Substitutions in a minibinder against a Pseudomonas NTF2 fold immunity protein

The target, a Pseudomonas protein containing an NTF2 fold immunity domain, had this sequence: MGLLMSSFCLSTVLVVQGQLKLFTMYSGMGKSSMAKYSETNLSDECVMVLKGFMSDMHDWETECYKKSVENFDDDLHGSDVEEVMRSELLNIFNKYVLKGGRNYDRVENLVCGRHPEYDEESDQIEVVGVGEKGVSVVIKKTKGLASLFRLTLSLTDGVFMIASRELQSGGRWQKTYI

The 69-residue binder began as: MSIEERLEKIVKKYPPELRKIVLEEFEKNGGKLVASFFSDAIYSNKESKELKFRLLVELEDLYDELKKE

Modelled complex:
């Protein structure tokens, strides 16, 4: 059963023959989004996790900024709006991000600004490490404040999860929130 | 006006600890505005979320202005 494909809510009737069930799952994704990774060593599963995470975060960051601006002059900061945003972020992190280190700091300190930190369409992504335990990618922002960060995704029992994020600062990689 | 002078004008409106954090990270990174280290350093600070949000947006606005120049 193509379990991975169910997460983007598309189902395709599959022709099964012999034991060839479905290593072929589904395109649920546009060609342009997969073409970006066609020359990389990333598995389809890794790409789907990376893209899914970045997409969910982009949406969350956009809404968080909008809500923050709408409540700029409101004395209700720290209100129900903040707790809804925190709960939604926690749901994303539970799905994609391993606990540990500084990974979940952002849930406590709901960081957002005018430009999302994750913008898969405009971010330049380079694979810098592929191993049996996971993958590292370096991401260079092309919109907003200039930044260069590295995501490490760990692979356990066929499941990729975001394990850490590092910023390049002063010529060195330093751990930060996700 | 230099990037550093424009940055100083922004940060002087903020508590000394936030100002110090921003200016030190700016110098550490060769006089560049680097989004993620500002937001990390700012949000690790104990000041109110509103103050930190305002500072971050002002830094983003400065960056956007510099790109138009």

The binder's third helix lay against target R102, N109, V111, L167 and Y177. Its fourth ran from target Y65 and F72, along the G113–H115 loop, to the G144–A146 loop, while its second reached target S169. Nothing was assayed; all structures and effects on binding were computed.

The first mutant was E25Q+Y43F+L59Y. Binder Y43 had packed against target N109 and V111, while E25 grazed target S169 and L59 grazed target L145. Relative to the starting design, the predicted association was greatly weakened. No reliable binding mode emerged, so the lost hydroxyl at 43 could not be separated from the added bulk at 59 or the lost charge at 25.

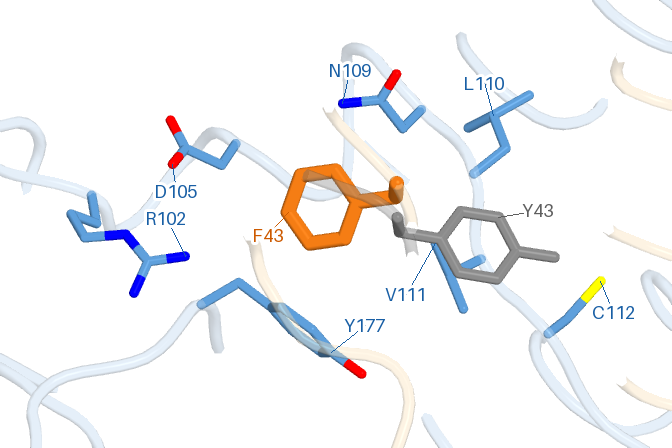
Binder Y43F near target N109, V111 and C112, with the old side chain gray, the new one orange and target residues blue. Here and below, any dashes link polar atoms that lie close in one sampled model; only those that persist from model to model count as bonds in the text.

Y43K+E60Y replaced the same tyrosine along with binder E60, which lay along target G113–H115 and hydrogen-bonded to the backbone of R114 and H115. In this mutant, predicted recognition was far poorer. The complex could not be modelled with confidence. Tyrosine cannot reproduce a carboxylate's hold on backbone NH groups, though losing the ring at 43 may also have mattered.

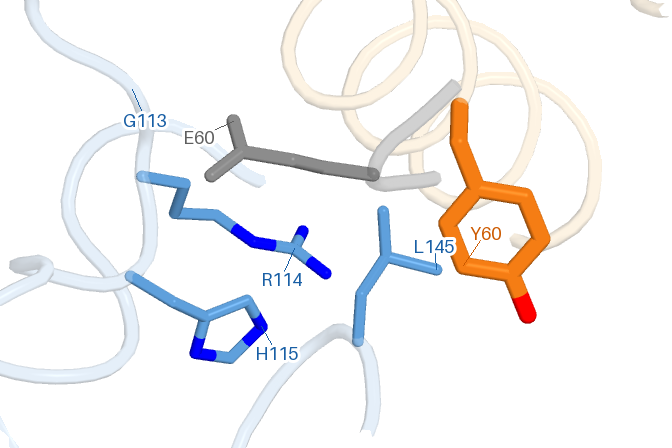
Binder E60Y beside target G113, R114, H115 and L145.

N29E altered a second-helix asparagine that hydrogen-bonded to target S169 and the backbone of G170. In a word, the predicted binding was better. Glutamate kept only the S169 bond, and binder V34 stopped packing against target S147. A charged acceptor may have suited the serine hydroxyl, but the contacts alone did not explain the gain. This mutant became the current lead.

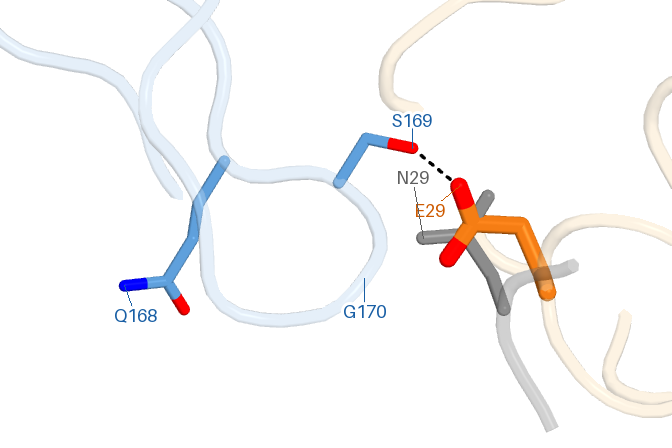
Binder N29E near target Q168, S169 and G170.

E29T+L56N+V57L changed that glutamate, bonded to target S169, and two fourth-helix residues: L56, which rested on target G113, and V57, which brushed target Y65 and R114. Computed affinity appeared much lower than the current lead's. No dependable pose was found. Placing a polar amide against the glycine was one plausible cost among several.

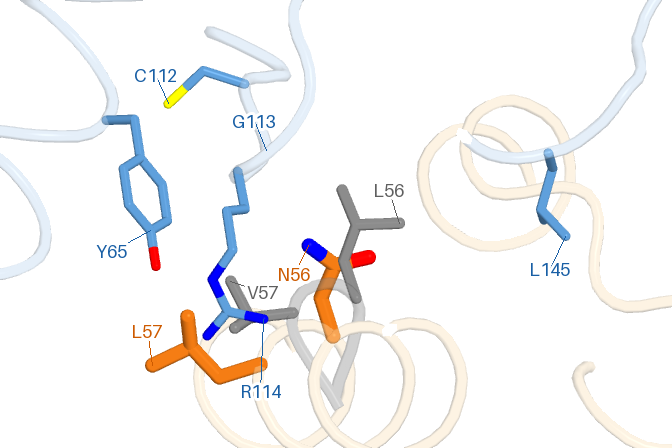
Binder L56N and V57L near target Y65, G113 and R114.

E29Y+D61N+K67R involved three polar contacts: binder E29 to target S169, the D61 salt bridge to target R114, and the K67 hydrogen bond to the backbone of target T142. With these built in, the binder was predicted to be a far looser partner. Its placement was uncertain. Neutralizing the partner of R114 may have hurt, although that change was not isolated.

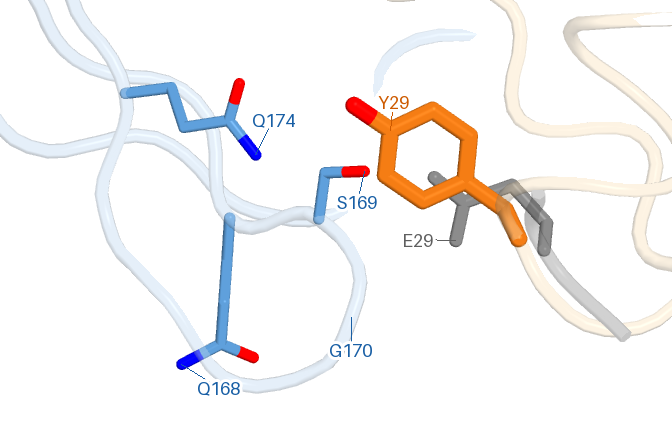
Binder E29Y, overlaid on the earlier pose, near target Q168, S169 and Q174.

V34S+D61N+K67D again changed the partners of target R114 and T142, together with a loop valine that skimmed target L145 and S147. Modelled binding came out much weaker than for the current lead. Again no convincing complex formed. The shared D61N cast suspicion on the missing salt bridge, but both mutants also replaced K67, and aspartate cannot donate a hydrogen bond to a backbone carbonyl.

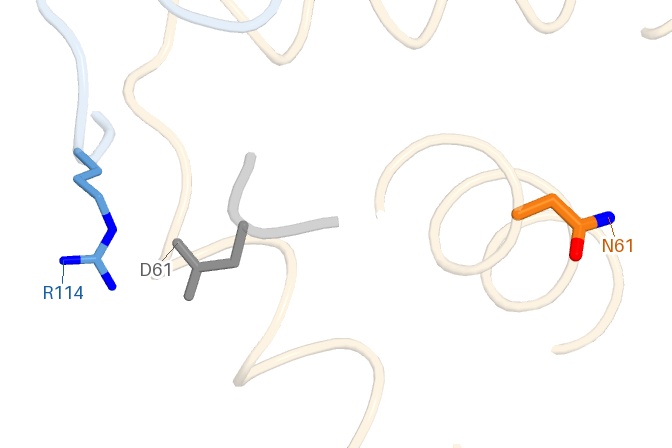
Binder D61N, overlaid on the earlier pose, beside target R114.

In F37V+E60T, the binder's phenylalanine had covered target L167, S169 and Q174, and its glutamate had bonded to the R114–H115 backbone. The pair sharply weakened the predicted association. V37 no longer reached Q174, and T60 merely packed against R114. Binder F53 lost target C112, and K67 lost T142. New polar contacts from binder Y63 and D64 apparently could not compensate for the shorter side chains.

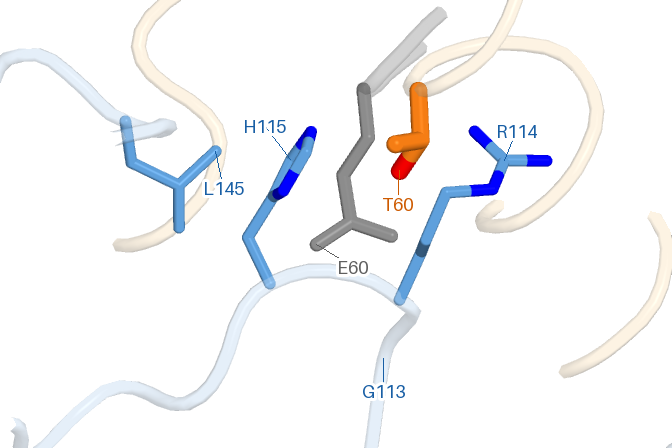
Binder E60T beside target G113, R114, H115 and L145.

A35F+K49A exchanged an alanine lightly touching target A146 and S147 and a lysine lying against target E82. Recognition was computed to be far poorer. F35 packed against target E117 and L145, but A49 made no lasting contact, and binder E60 no longer packed against target H115. The ring may have displaced the binder, or the lysine may have been missed.

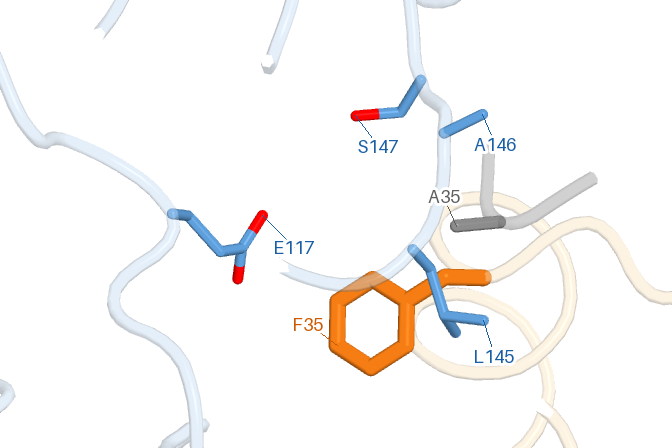
Binder A35F among target E117, L145, A146 and S147.

E25T+Y63Q changed binder E25, which had no persistent target contact, and Y63, which lay on target G144 and L145. The prediction could be summed up as better. T25 remained unengaged and Q63 kept the same neighbors. Binder L33 gained a backbone-to-backbone hydrogen bond with target A146, and K67 bonded to the G144 backbone, although F37 lost Q174. The slimmer glutamine perhaps let this target loop settle closer, but neither substitution was tried alone. Both entered the current lead.

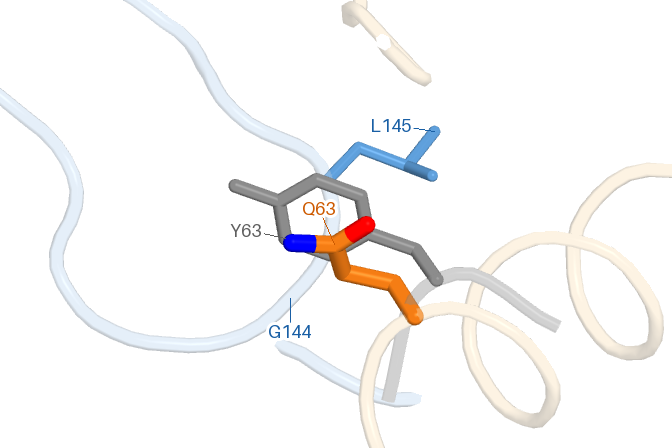
Binder Y63Q against target G144 and L145.

V34P+A35K+E60L altered binder V34, at the fringe of target L145 and A146; A35, whose backbone bonded to that of A146; and E60, the partner of the R114–H115 backbone. Predicted affinity seemed far lower than the current lead's. No trustworthy pose remained. Leucine could not accept the glutamate's hydrogen bonds, and proline may have distorted the binder's loop.

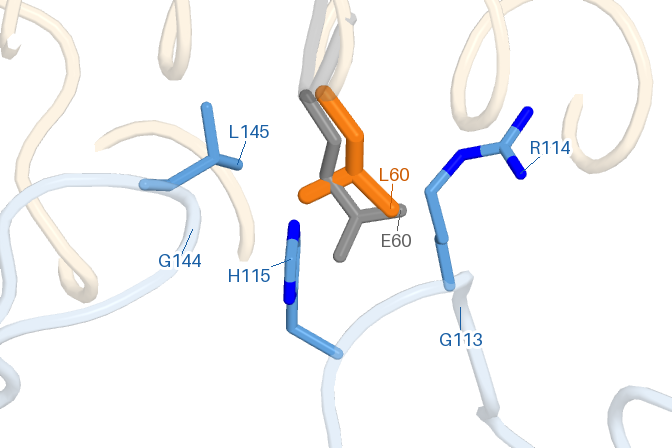
Binder E60L, overlaid on the earlier pose, near target G113, R114, H115 and L145.

In Y43E+D64E, binder Y43 had packed against target N109 and V111, with a backbone hydrogen bond to N109, and D64 had packed against and hydrogen-bonded to target H115. The substitutions were expected to make a much looser partner. E43 kept the packing but lost the bond, E64 turned to the backbone of target G144, and binder E60 lost its packing on H115. A carboxylate was probably a poor substitute for a ring against valine.

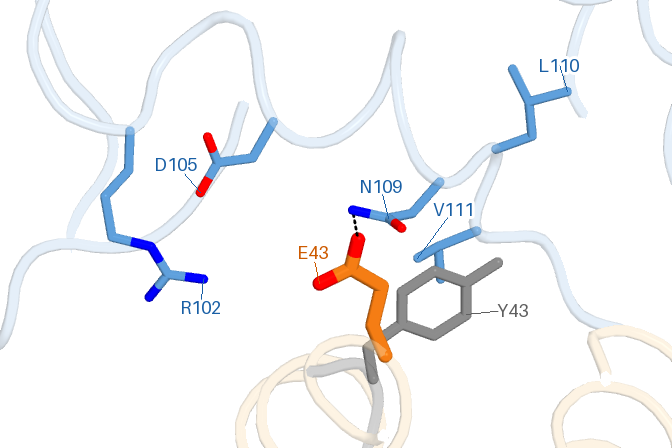
Binder Y43E near target N109, L110 and V111.

F53K replaced a fourth-helix ring nestled among target Y65, S68, F72 and C112. Binding was computed to be far weaker than for the current lead. The binder had no well-defined position. This single substitution suggested that the largely nonpolar patch needed a hydrophobic partner and would not accommodate a charge.

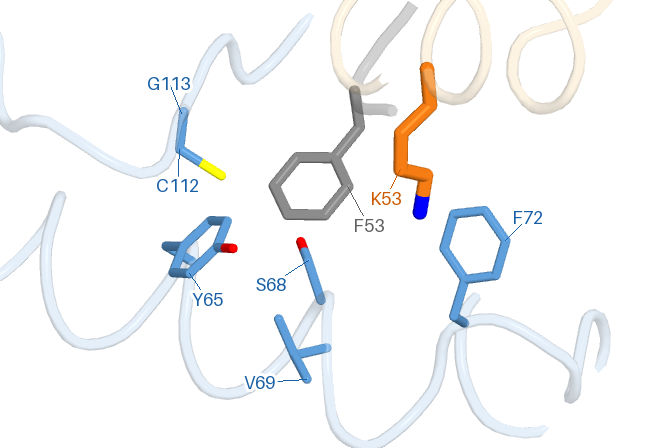
Binder F53K among target Y65, S68, F72 and C112.

E50K reversed the charge of a binder glutamate lying near the like-charged target D73. Relative to the current lead, the predicted association was essentially unaltered. Lysine packed against target F72 and hydrogen-bonded to its backbone. Neither these contacts nor the relief of repulsion seemed to count for much, perhaps because water screened the site. The substitution was not retained.

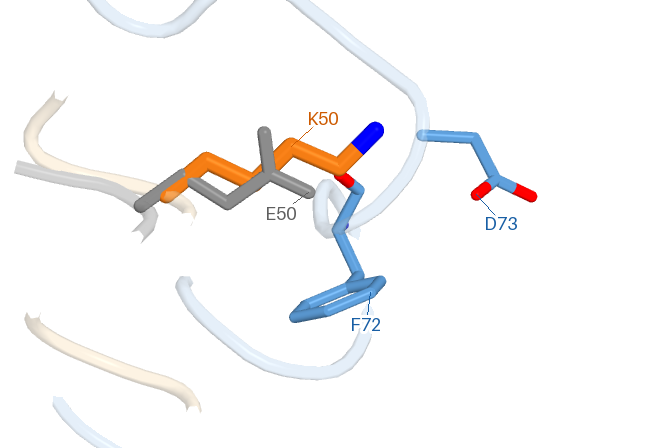
Binder E50K near target F72 and D73.

D64E alone lengthened the binder aspartate that hydrogen-bonded to target H115. In this mutant, predicted recognition was poorer. Glutamate still touched H115 but bonded to the G144 backbone instead, while binder F37 regained target Q174. The exchange of hydrogen bonds appeared unfavorable in this background. The milder loss than with Y43E+D64E implied that Y43E had carried its own cost.

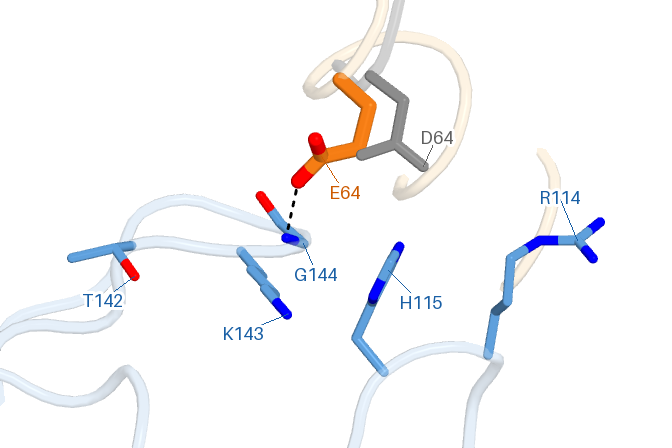
Binder D64E near target H115 and G144.

V34L+E50K+D64E combined changes to binder V34, which grazed target L145 and A146, E50, near target D73, and D64, bonded to target H115. In a word, modelled binding was better. L34 also brushed target Q168, K50 touched the target only lightly, and E64 bonded to the G144 backbone. Binder Y43 and K49 gained hydrogen bonds to the backbones of target C112 and L110, respectively, and F37 regained Q174. Since E50K alone was neutral and D64E alone unfavorable, the gain presumably came from V34L or from the combination. All three were kept.

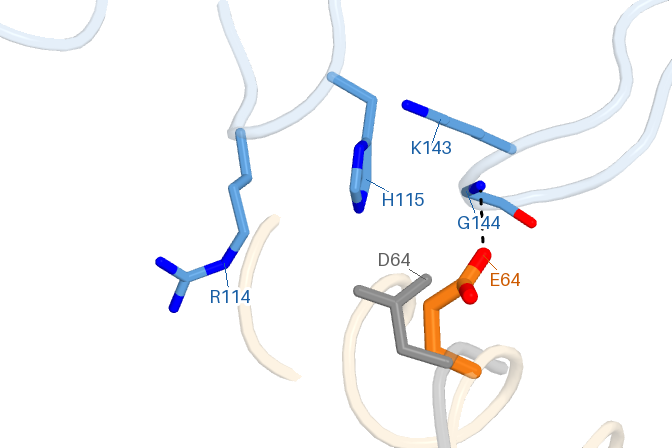
Binder D64E near target R114, H115, K143 and G144.

That mutant was the best design overall. It carried E25T+N29E+V34L+E50K+Y63Q+D64E and was predicted to bind far better than the starting design, with a confidently modelled interface. Its sequence was: MSIEERLEKIVKKYPPELRKIVLETFEKEGGKLLASFFSDAIYSNKESKKLKFRLLVELEDLQEELKKE

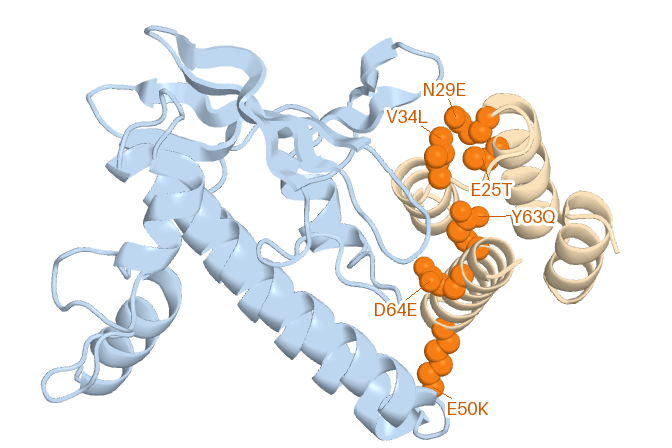
The final complex, with the target pale blue, the binder pale orange and the substituted side chains as orange spheres.

The predictions favored a hydrophobic ring at binder position 53, against target Y65, S68 and C112, and glutamate at 29, facing target S169. Less directly, through combined substitutions, they favored tyrosine at 43 against target N109 and V111, phenylalanine at 37 over target L167, and acids at 60 and 61 for the R114–H115 backbone and the R114 side chain. Glutamine at 63 and lysine at 67 suited the target's T142–L145 loop. Binder D40 paired with target R102 in both the first and final designs but was never varied. Position 50 accepted either charge, whereas glutamate at 64 depended on its background. The changes to avoid were a charge at 53 or 43 and, more tentatively, bulk at 35 or loss of either acid at 60 and 61.